Substitutions in a minibinder against a Brachyspira HicB family antitoxin

Target, a HicB family antitoxin of a type II toxin-antitoxin system from Brachyspira: MNKKFFAYIEYDKETDVYVGYIPSIAGAHTQADTLEELYIKLKEVLDLCLEEMDSDEINTIPEFVKIEEIELV

Starting binder, 74 residues: DERSDAEIKAIRKLKRILRILSILFDTARYIFRRAENIERRGEDPRDDPIIRFALEMIKVLTKKLRKAIKAFEQ

Co-folded model of the target and the binder:
């Protein structure tokens, strides 16, 4: 299995925190006051999520391909 | 002051319970604050993908908490 996972990271202006989640892993979500803290917490919650998965579930994790910018006219 | 092996194991299990609870409360608190802001805009929090993802973390944490409590009670 690939040891790399990709997180989508946003700044939530209304709550004044950074939010991160890994779309390929259900429940891999956290928030933090800084990006540095967010990275640490993302690794922790990812580890917790993977612990609950068996090998069949891990094998069904979608493979990352790309992130694409799409503009509308 | 010498602690038995059983006391050391019990303390470690309790620390795990407390860490899981900490993450659970942080996640629930964030969900609540985000949902309040969505409602203030006149929108439905149930349609928010961030809240849906965070609720999945709640499910994971709830399962782990039950297991940690069971391990501590043994």
């Amino acid at each position: 299995m690939n040891k790399k996972f990709f997180a989508y990271i946003e700044y939530d202006k209304e709550t004044d925190v950074y939010v991160g989640y890994i779309p390929s892993i259900a429940g891999a979500h956290t928030q933090a006051d800084t990006l540095e803290e967010l990275y640490i917490k993302l690794k922790e919650v990812l580890d917790l999520c993977l612990e609950e998965m068996d090998s069949d579930e891990i094998n069904t994790i979608p493979e990352f391909v790309k992130i694409e910018e799409i503009e509308l006219v | 002051d010498e602690r038995s092996d059983a006391e050391i194991k019990a303390i470690r299990k309790l620390k795990r319970i407390l860490r899981i609870l900490s993450i659970l409360f942080d996640t629930a608190r964030y969900i609540f604050r985000r949902a309040e802001n969505i409602e203030r805009r006149g929108e439905d929090p149930r349609d928010d993908p961030i809240i849906r993802f965070a609720l999945e973390m709640i499910k994971v944490l709830t399962k782990k908490l039950r297991k940690a409590i069971k391990a501590f009670e043994q």

The target site comprises strand residues (Glu10, Asp12, Val17, Val19, Tyr21, His29, Gln31), loop residues (Glu14, Thr15, Ala26, Gly27) and helical residues (Lys41, Glu44, Val45, Leu48, Cys49, Glu51, Glu52). Nothing here is assayed; all structures and effects on binding are model predictions. Each trial is compared with the parent sequence, the best design up to that point. The first parent is the starting binder, which cannot be placed reliably on the target.

Trial 1. The prediction for tyrosine 30 to asparagine, in binder helix 1, is a probable loss in affinity. Neither version has a dependable binding geometry, so contacts cannot explain the result. Tyr30 stays.

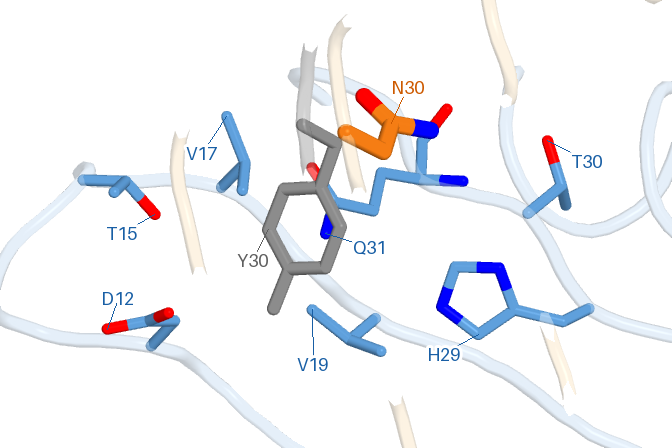
Tyrosine 30 (gray, the old side chain) to asparagine (orange, the new), with target residues including Asp12, Val17, Val19 and Gln31 in blue. Each close-up shows one of several predicted models, with close polar atoms joined by dashes; some don't hold up in repeat predictions, and the text doesn't count them.

Trial 2. Isoleucine 50 to asparagine, in binder helix 2, is predicted to improve binding. The binder now takes a defined position, with Asn50 hydrogen bonding to target Glu10 and His29. An amide plausibly suits these polar strand residues better than a hydrocarbon does. Asn50 enters the parent sequence.

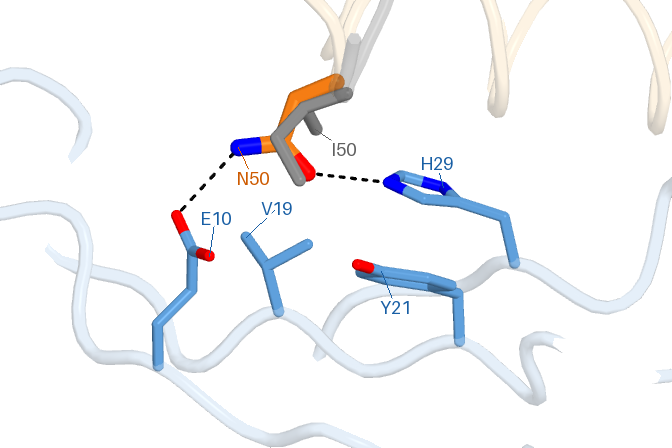
Isoleucine 50 to asparagine, with target Glu10, Val19, Tyr21 and His29.

Trial 3. For modelled binding, valine 60 to isoleucine in helix 2 is inconsequential. Valine rests against target Cys49, whereas isoleucine meets Gly27, and binder Lys63 stops packing against target Glu52. The extra methyl group seems to redistribute contact without improving it. Val60 is retained.

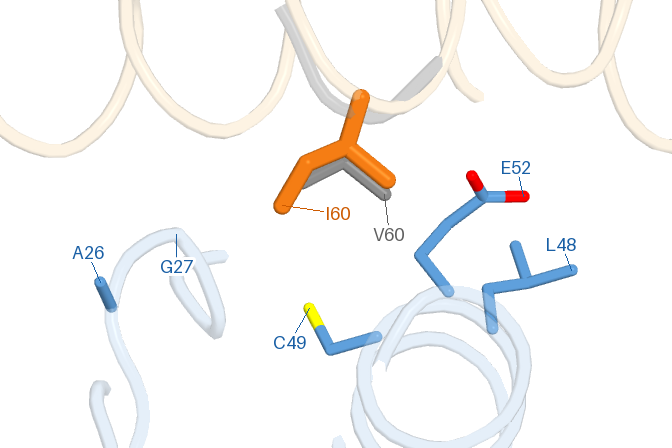
Valine 60 to isoleucine, with target Gly27, Cys49 and Glu52.

Trial 4. The forecast for arginine 33 to asparagine, in helix 1, is no real difference in affinity. Either side chain only grazes target Thr15, which suggests that little depends on length or charge here. The parent sequence is unchanged.

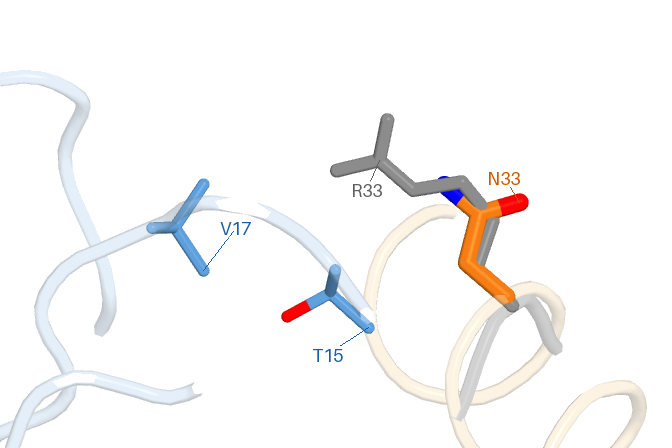
Arginine 33 to asparagine, with target Thr15 and Val17.

Trial 5. Glutamate 56 to serine, in helix 2, has no appreciable effect on predicted binding. Both residues make only marginal contact with target Gly27. Elsewhere, binder Lys67 gains packing against target Glu52, while binder Ile23 loses its contact with target Glu44. Glu56 stays.

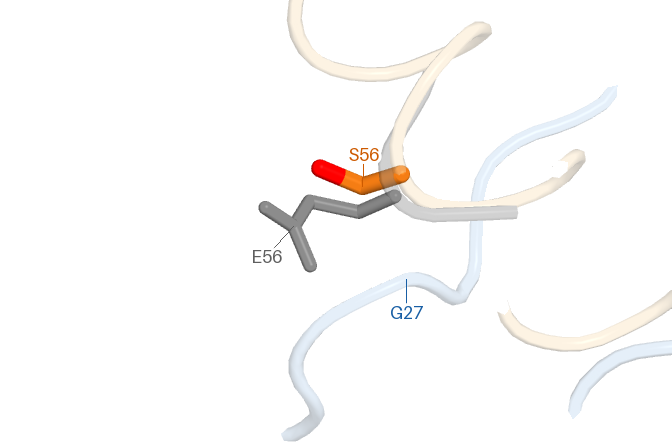
Glutamate 56 to serine, with target Gly27.

Trial 6. For computed affinity, arginine 16 to methionine in helix 1 is about neutral. Arginine forms a salt bridge with target Glu51, while methionine finds no lasting partner, and binder Lys63 also loses its packing against target Glu52. The bridge may be worth little, as is common for ion pairs that compete with water. Arg16 is kept.

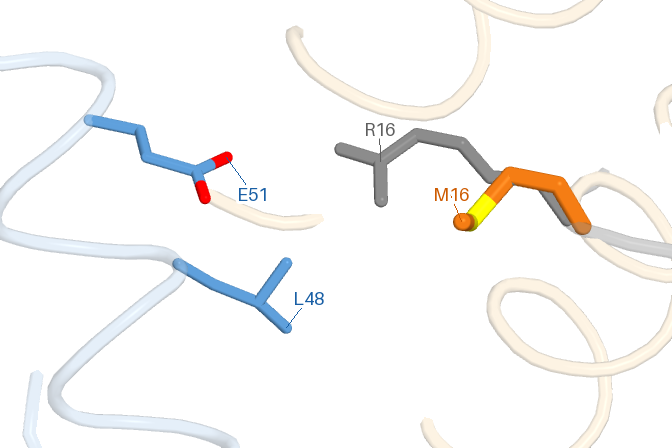
Arginine 16 to methionine, with target Leu48 and Glu51.

Trial 7. The prediction for methionine 57 to asparagine, in helix 2, is a probable gain in affinity. Methionine lies against target Gly27 and Val45. Asparagine keeps the Gly27 contact and hydrogen bonds to the backbone of Gly27 and His29. A short amide bonded to the main chain leaves little play, which may fix the helix in place. Other contacts shift too: binder Ile23 moves from target Glu44 to Val45, and binder Leu61 meets target Leu48, both hydrophobic pairings. Binder Tyr30 and Lys63 lose packing against target His29 and Glu52, respectively. Asn57 is carried forward.

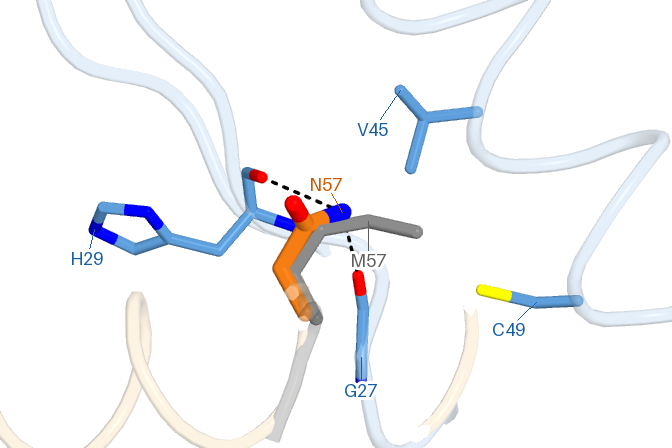
Methionine 57 to asparagine, with target Gly27, His29, Val45 and Cys49.

Trial 8. Aspartate 26 to tyrosine, in helix 1, is expected to weaken binding. A backbone hydrogen bond to target Gln31 survives, but the salt bridge with target Lys41 disappears. The likely cost is that a neutral ring cannot complement the lysine's charge. Asp26 remains.

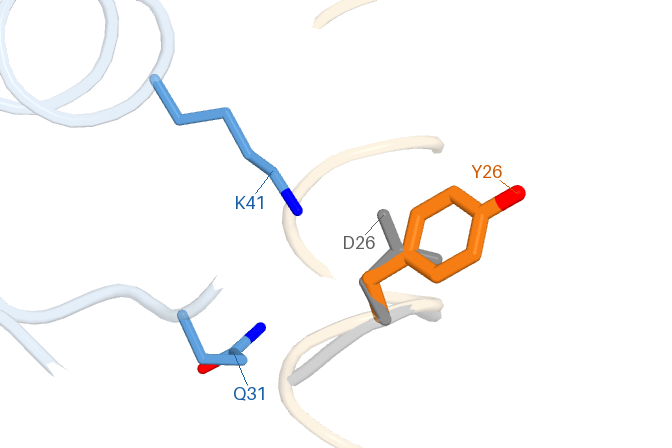
Aspartate 26 to tyrosine, with target Gln31 and Lys41.

Trial 9. For predicted binding, arginine 34 to lysine in helix 1, together with phenylalanine 53 to arginine in helix 2, is beneficial. Arg34 has a salt bridge with target Asp12; Lys34 pairs with both Asp12 and Glu14 and lies against Asp12 and Thr15. Binder Arg53 preserves the phenylalanine's packing against target Tyr21 and His29 and adds a hydrogen bond to Tyr21, as its flat, polar guanidinium group allows. Binder Asn50 loses its hydrogen bond to target His29. Either substitution could account for the gain, and both join the parent sequence.

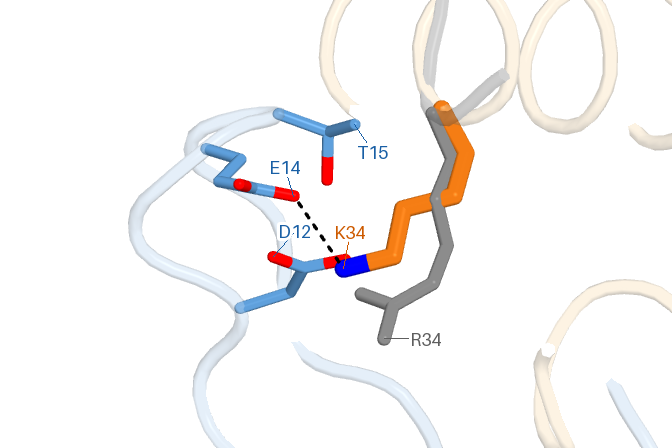
Arginine 34 to lysine, with target Asp12, Glu14 and Thr15.

Trial 10. The forecast for lysine 34 to tyrosine is a large loss in affinity. Tyrosine still contacts target Asp12 and Thr15, but the salt bridges with Asp12 and Glu14 are gone. So are the hydrogen bonds from binder Tyr30 to target Asp12 and from binder Arg53 to target Tyr21. Binder Arg33 now packs against target Thr15 and bonds to its backbone, which does not compensate. This acidic patch appears to need a positive charge, which both lysine and the earlier arginine supply. Lys34 stays.

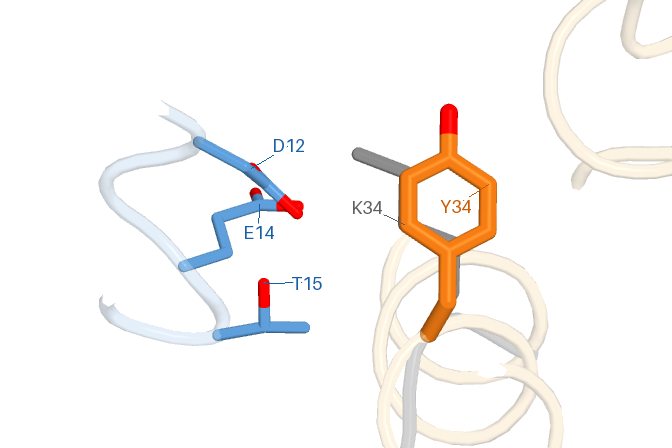
Lysine 34 to tyrosine, with target Asp12, Glu14 and Thr15.

Trial 11. Threonine 27 to isoleucine in helix 1, combined with arginine 53 to glutamine in helix 2, greatly weakens predicted binding. In the parent sequence, Thr27 brushes target Gln31 and Arg53 engages target Tyr21 and His29. The variant can no longer be positioned with confidence. Losing a hydroxyl beside Gln31 could matter, as could losing a broad side chain against the two rings, but the effects cannot be separated. Neither substitution is kept.

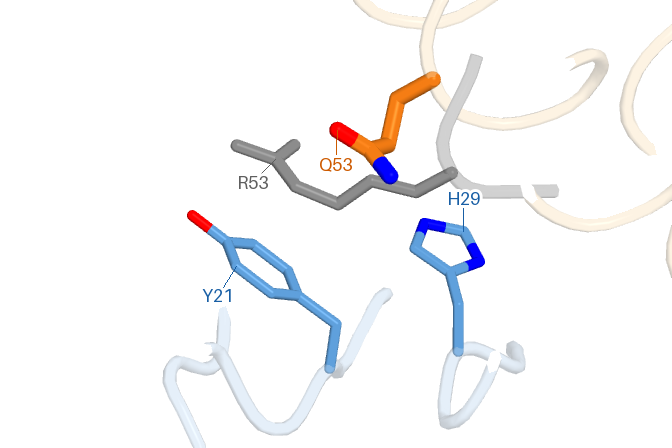
Arginine 53 to glutamine, with target Tyr21 and His29.

Trial 12. For modelled binding, lysine 63 to arginine in helix 2 makes little difference. Both cations only skim target Glu52, so the shape of the charged group probably matters little. Binder Val60 gains contact with the same glutamate, to no evident benefit. Lys63 is retained.

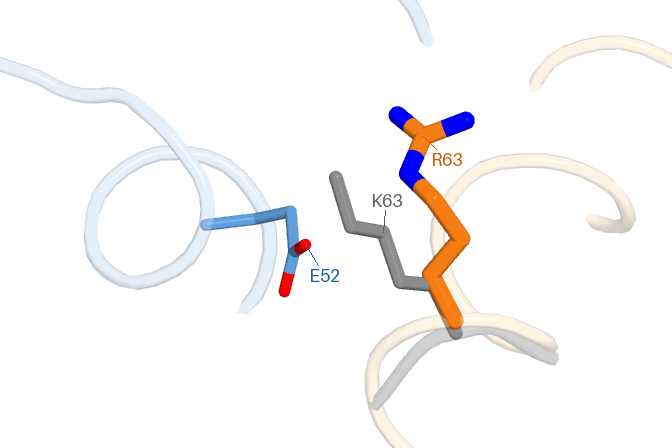
Lysine 63 to arginine, with target Glu52.

Trial 13. The prediction for lysine 67 to histidine, in helix 2, is essentially unchanged affinity. A hydrogen bond replaces the salt bridge with target Glu52, and binder Val60 gains contact with target Gly27. One polar interaction seems able to stand in for the other. Lys67 stays.

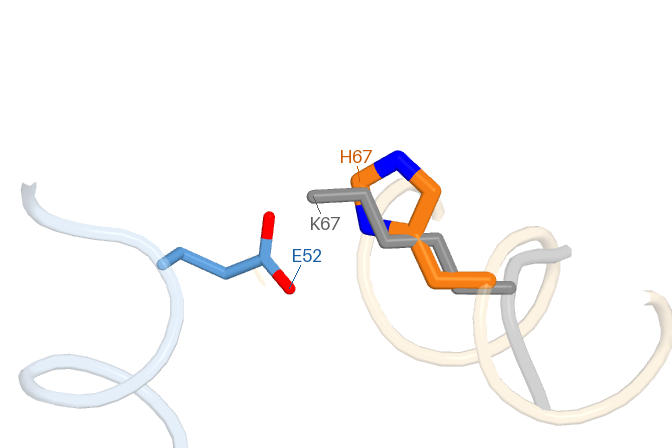
Lysine 67 to histidine, with target Glu52.

Trial 14. Glutamate 56 to glutamine has no clear effect on computed binding. In the current parent sequence, glutamate rests against target Gly27, and glutamine extends that contact to Ala26. Taken with the earlier serine, this suggests that the negative charge is dispensable beside this uncharged loop pair. Glu56 is kept.

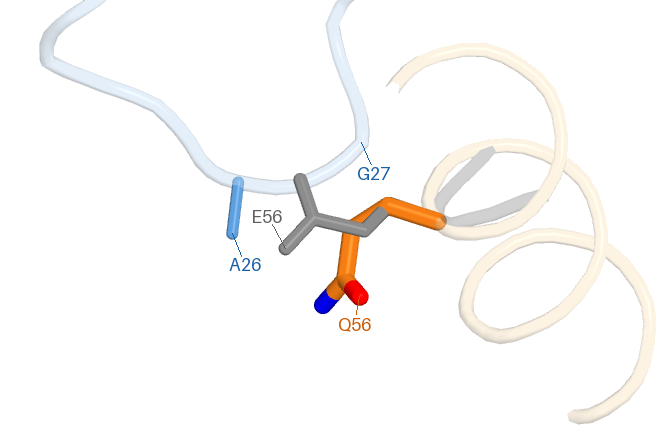
Glutamate 56 to glutamine, with target Ala26 and Gly27.

Trial 15. For predicted binding, threonine 27 to glutamine is harmful. Threonine scarcely reaches target Gln31, whereas glutamine hydrogen bonds to both His29 and Gln31, and binder Tyr30 gains packing against His29. However, binder Asn57 loses its bond to the backbone of target His29. The longer side chain may make its new bonds at the expense of a more valuable one. Thr27 remains.

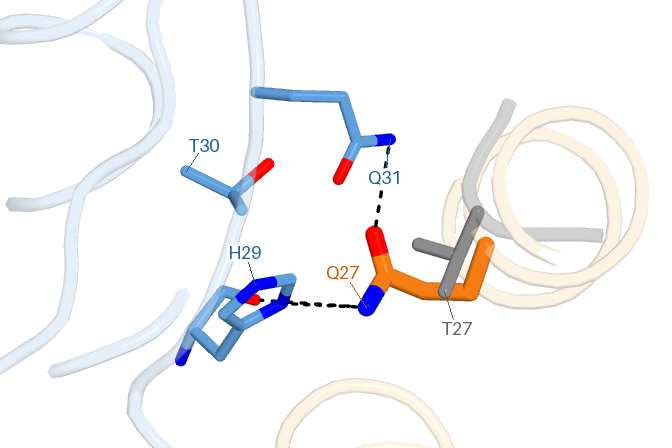
Threonine 27 to glutamine, with target His29, Thr30 and Gln31.

Trial 16. The forecast for lysine 64 to arginine, in helix 2, is a probable gain in affinity. Arginine keeps the lysine's packing and salt bridges with target Glu51 and Glu52, and also reaches Leu48. Binder Thr27 gains a hydrogen bond to target Gln31, and binder Val60 gains contact with target Glu52. The larger cation plausibly covers more of the target helix while preserving the charge pairing. Arg64 is adopted.

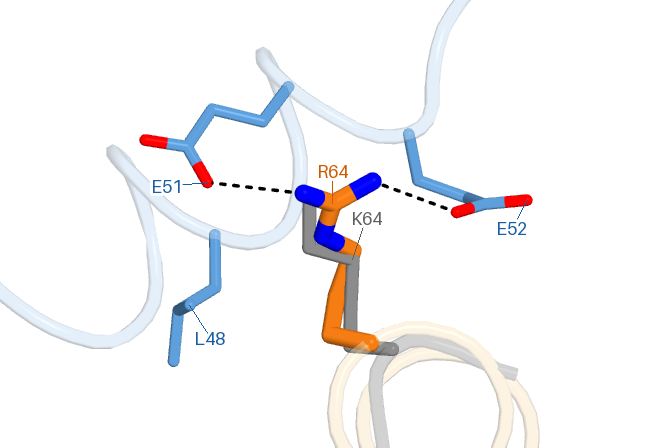
Lysine 64 to arginine, with target Leu48, Glu51 and Glu52.

Trial 17. Aspartate 26 to glutamate leaves predicted binding about the same. The salt bridge with target Lys41 persists and a backbone hydrogen bond to target Gln31 is gained, but the longer acid approaches the like charge of target Glu37, and binder Thr27 loses its bond to Gln31. These changes may offset each other. Alongside the tyrosine result, this suggests that charge matters more than length here. Asp26 stays.

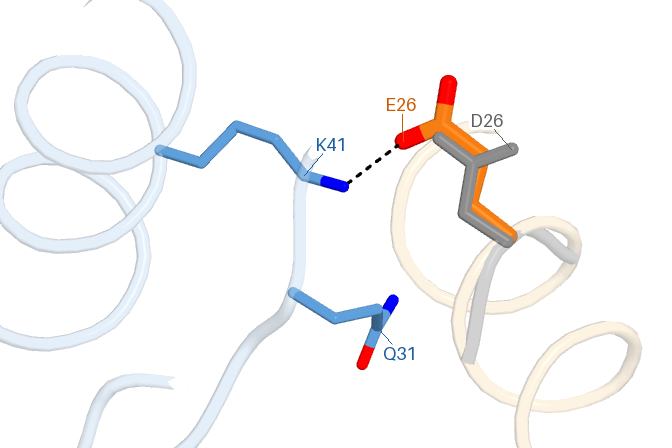
Aspartate 26 to glutamate, with target Gln31 and Lys41.

The best design is that of trial 16, which is predicted to bind far better than the start. It carries arginine 34 to lysine, isoleucine 50 to asparagine, phenylalanine 53 to arginine, methionine 57 to asparagine and lysine 64 to arginine.

Final binder: DERSDAEIKAIRKLKRILRILSILFDTARYIFRKAENIERRGEDPRDDPNIRRALENIKVLTKRLRKAIKAFEQ

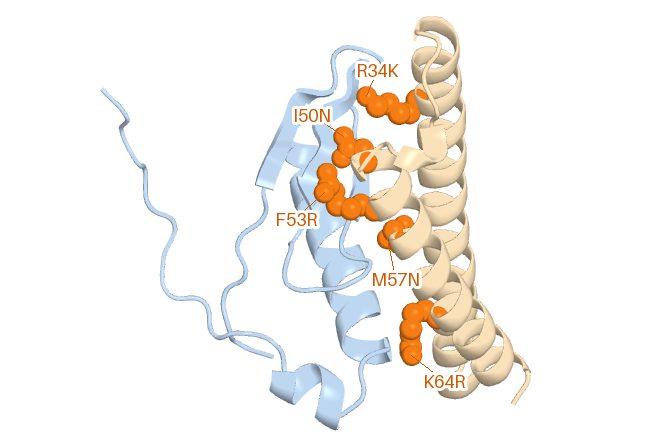
The final complex, with the target in pale blue, the binder in pale orange and the side chains that differ from the start as orange spheres.

Against this target, the predictions favor complementary charges: a cation at binder position 34 for target Asp12 and Glu14, an acid at position 26 for target Lys41, and arginine at position 64 for target Leu48, Glu51 and Glu52. They also favor asparagine at position 57 for the backbone of target Gly27 and His29. Asparagine at position 50 accompanies the first defined binding geometry, although it is not among the final contacts. Arginine at position 53 appears to suit target Tyr21 and His29, but is never tested alone.

Nonpolar contact comes from binder Ile20, Ile23, Val60 and Leu61, which cover target Val45, Leu48 and Cys49. Binder Tyr30 lies over target Val17 and Val19 and hydrogen bonds to Asp12. Binder positions 16, 33, 56, 60, 63 and 67 tolerate the substitutions tried. The predictions disfavor tyrosine in place of the charges at positions 26 and 34, asparagine at 30, glutamine at 27, and isoleucine at 27 combined with glutamine at 53.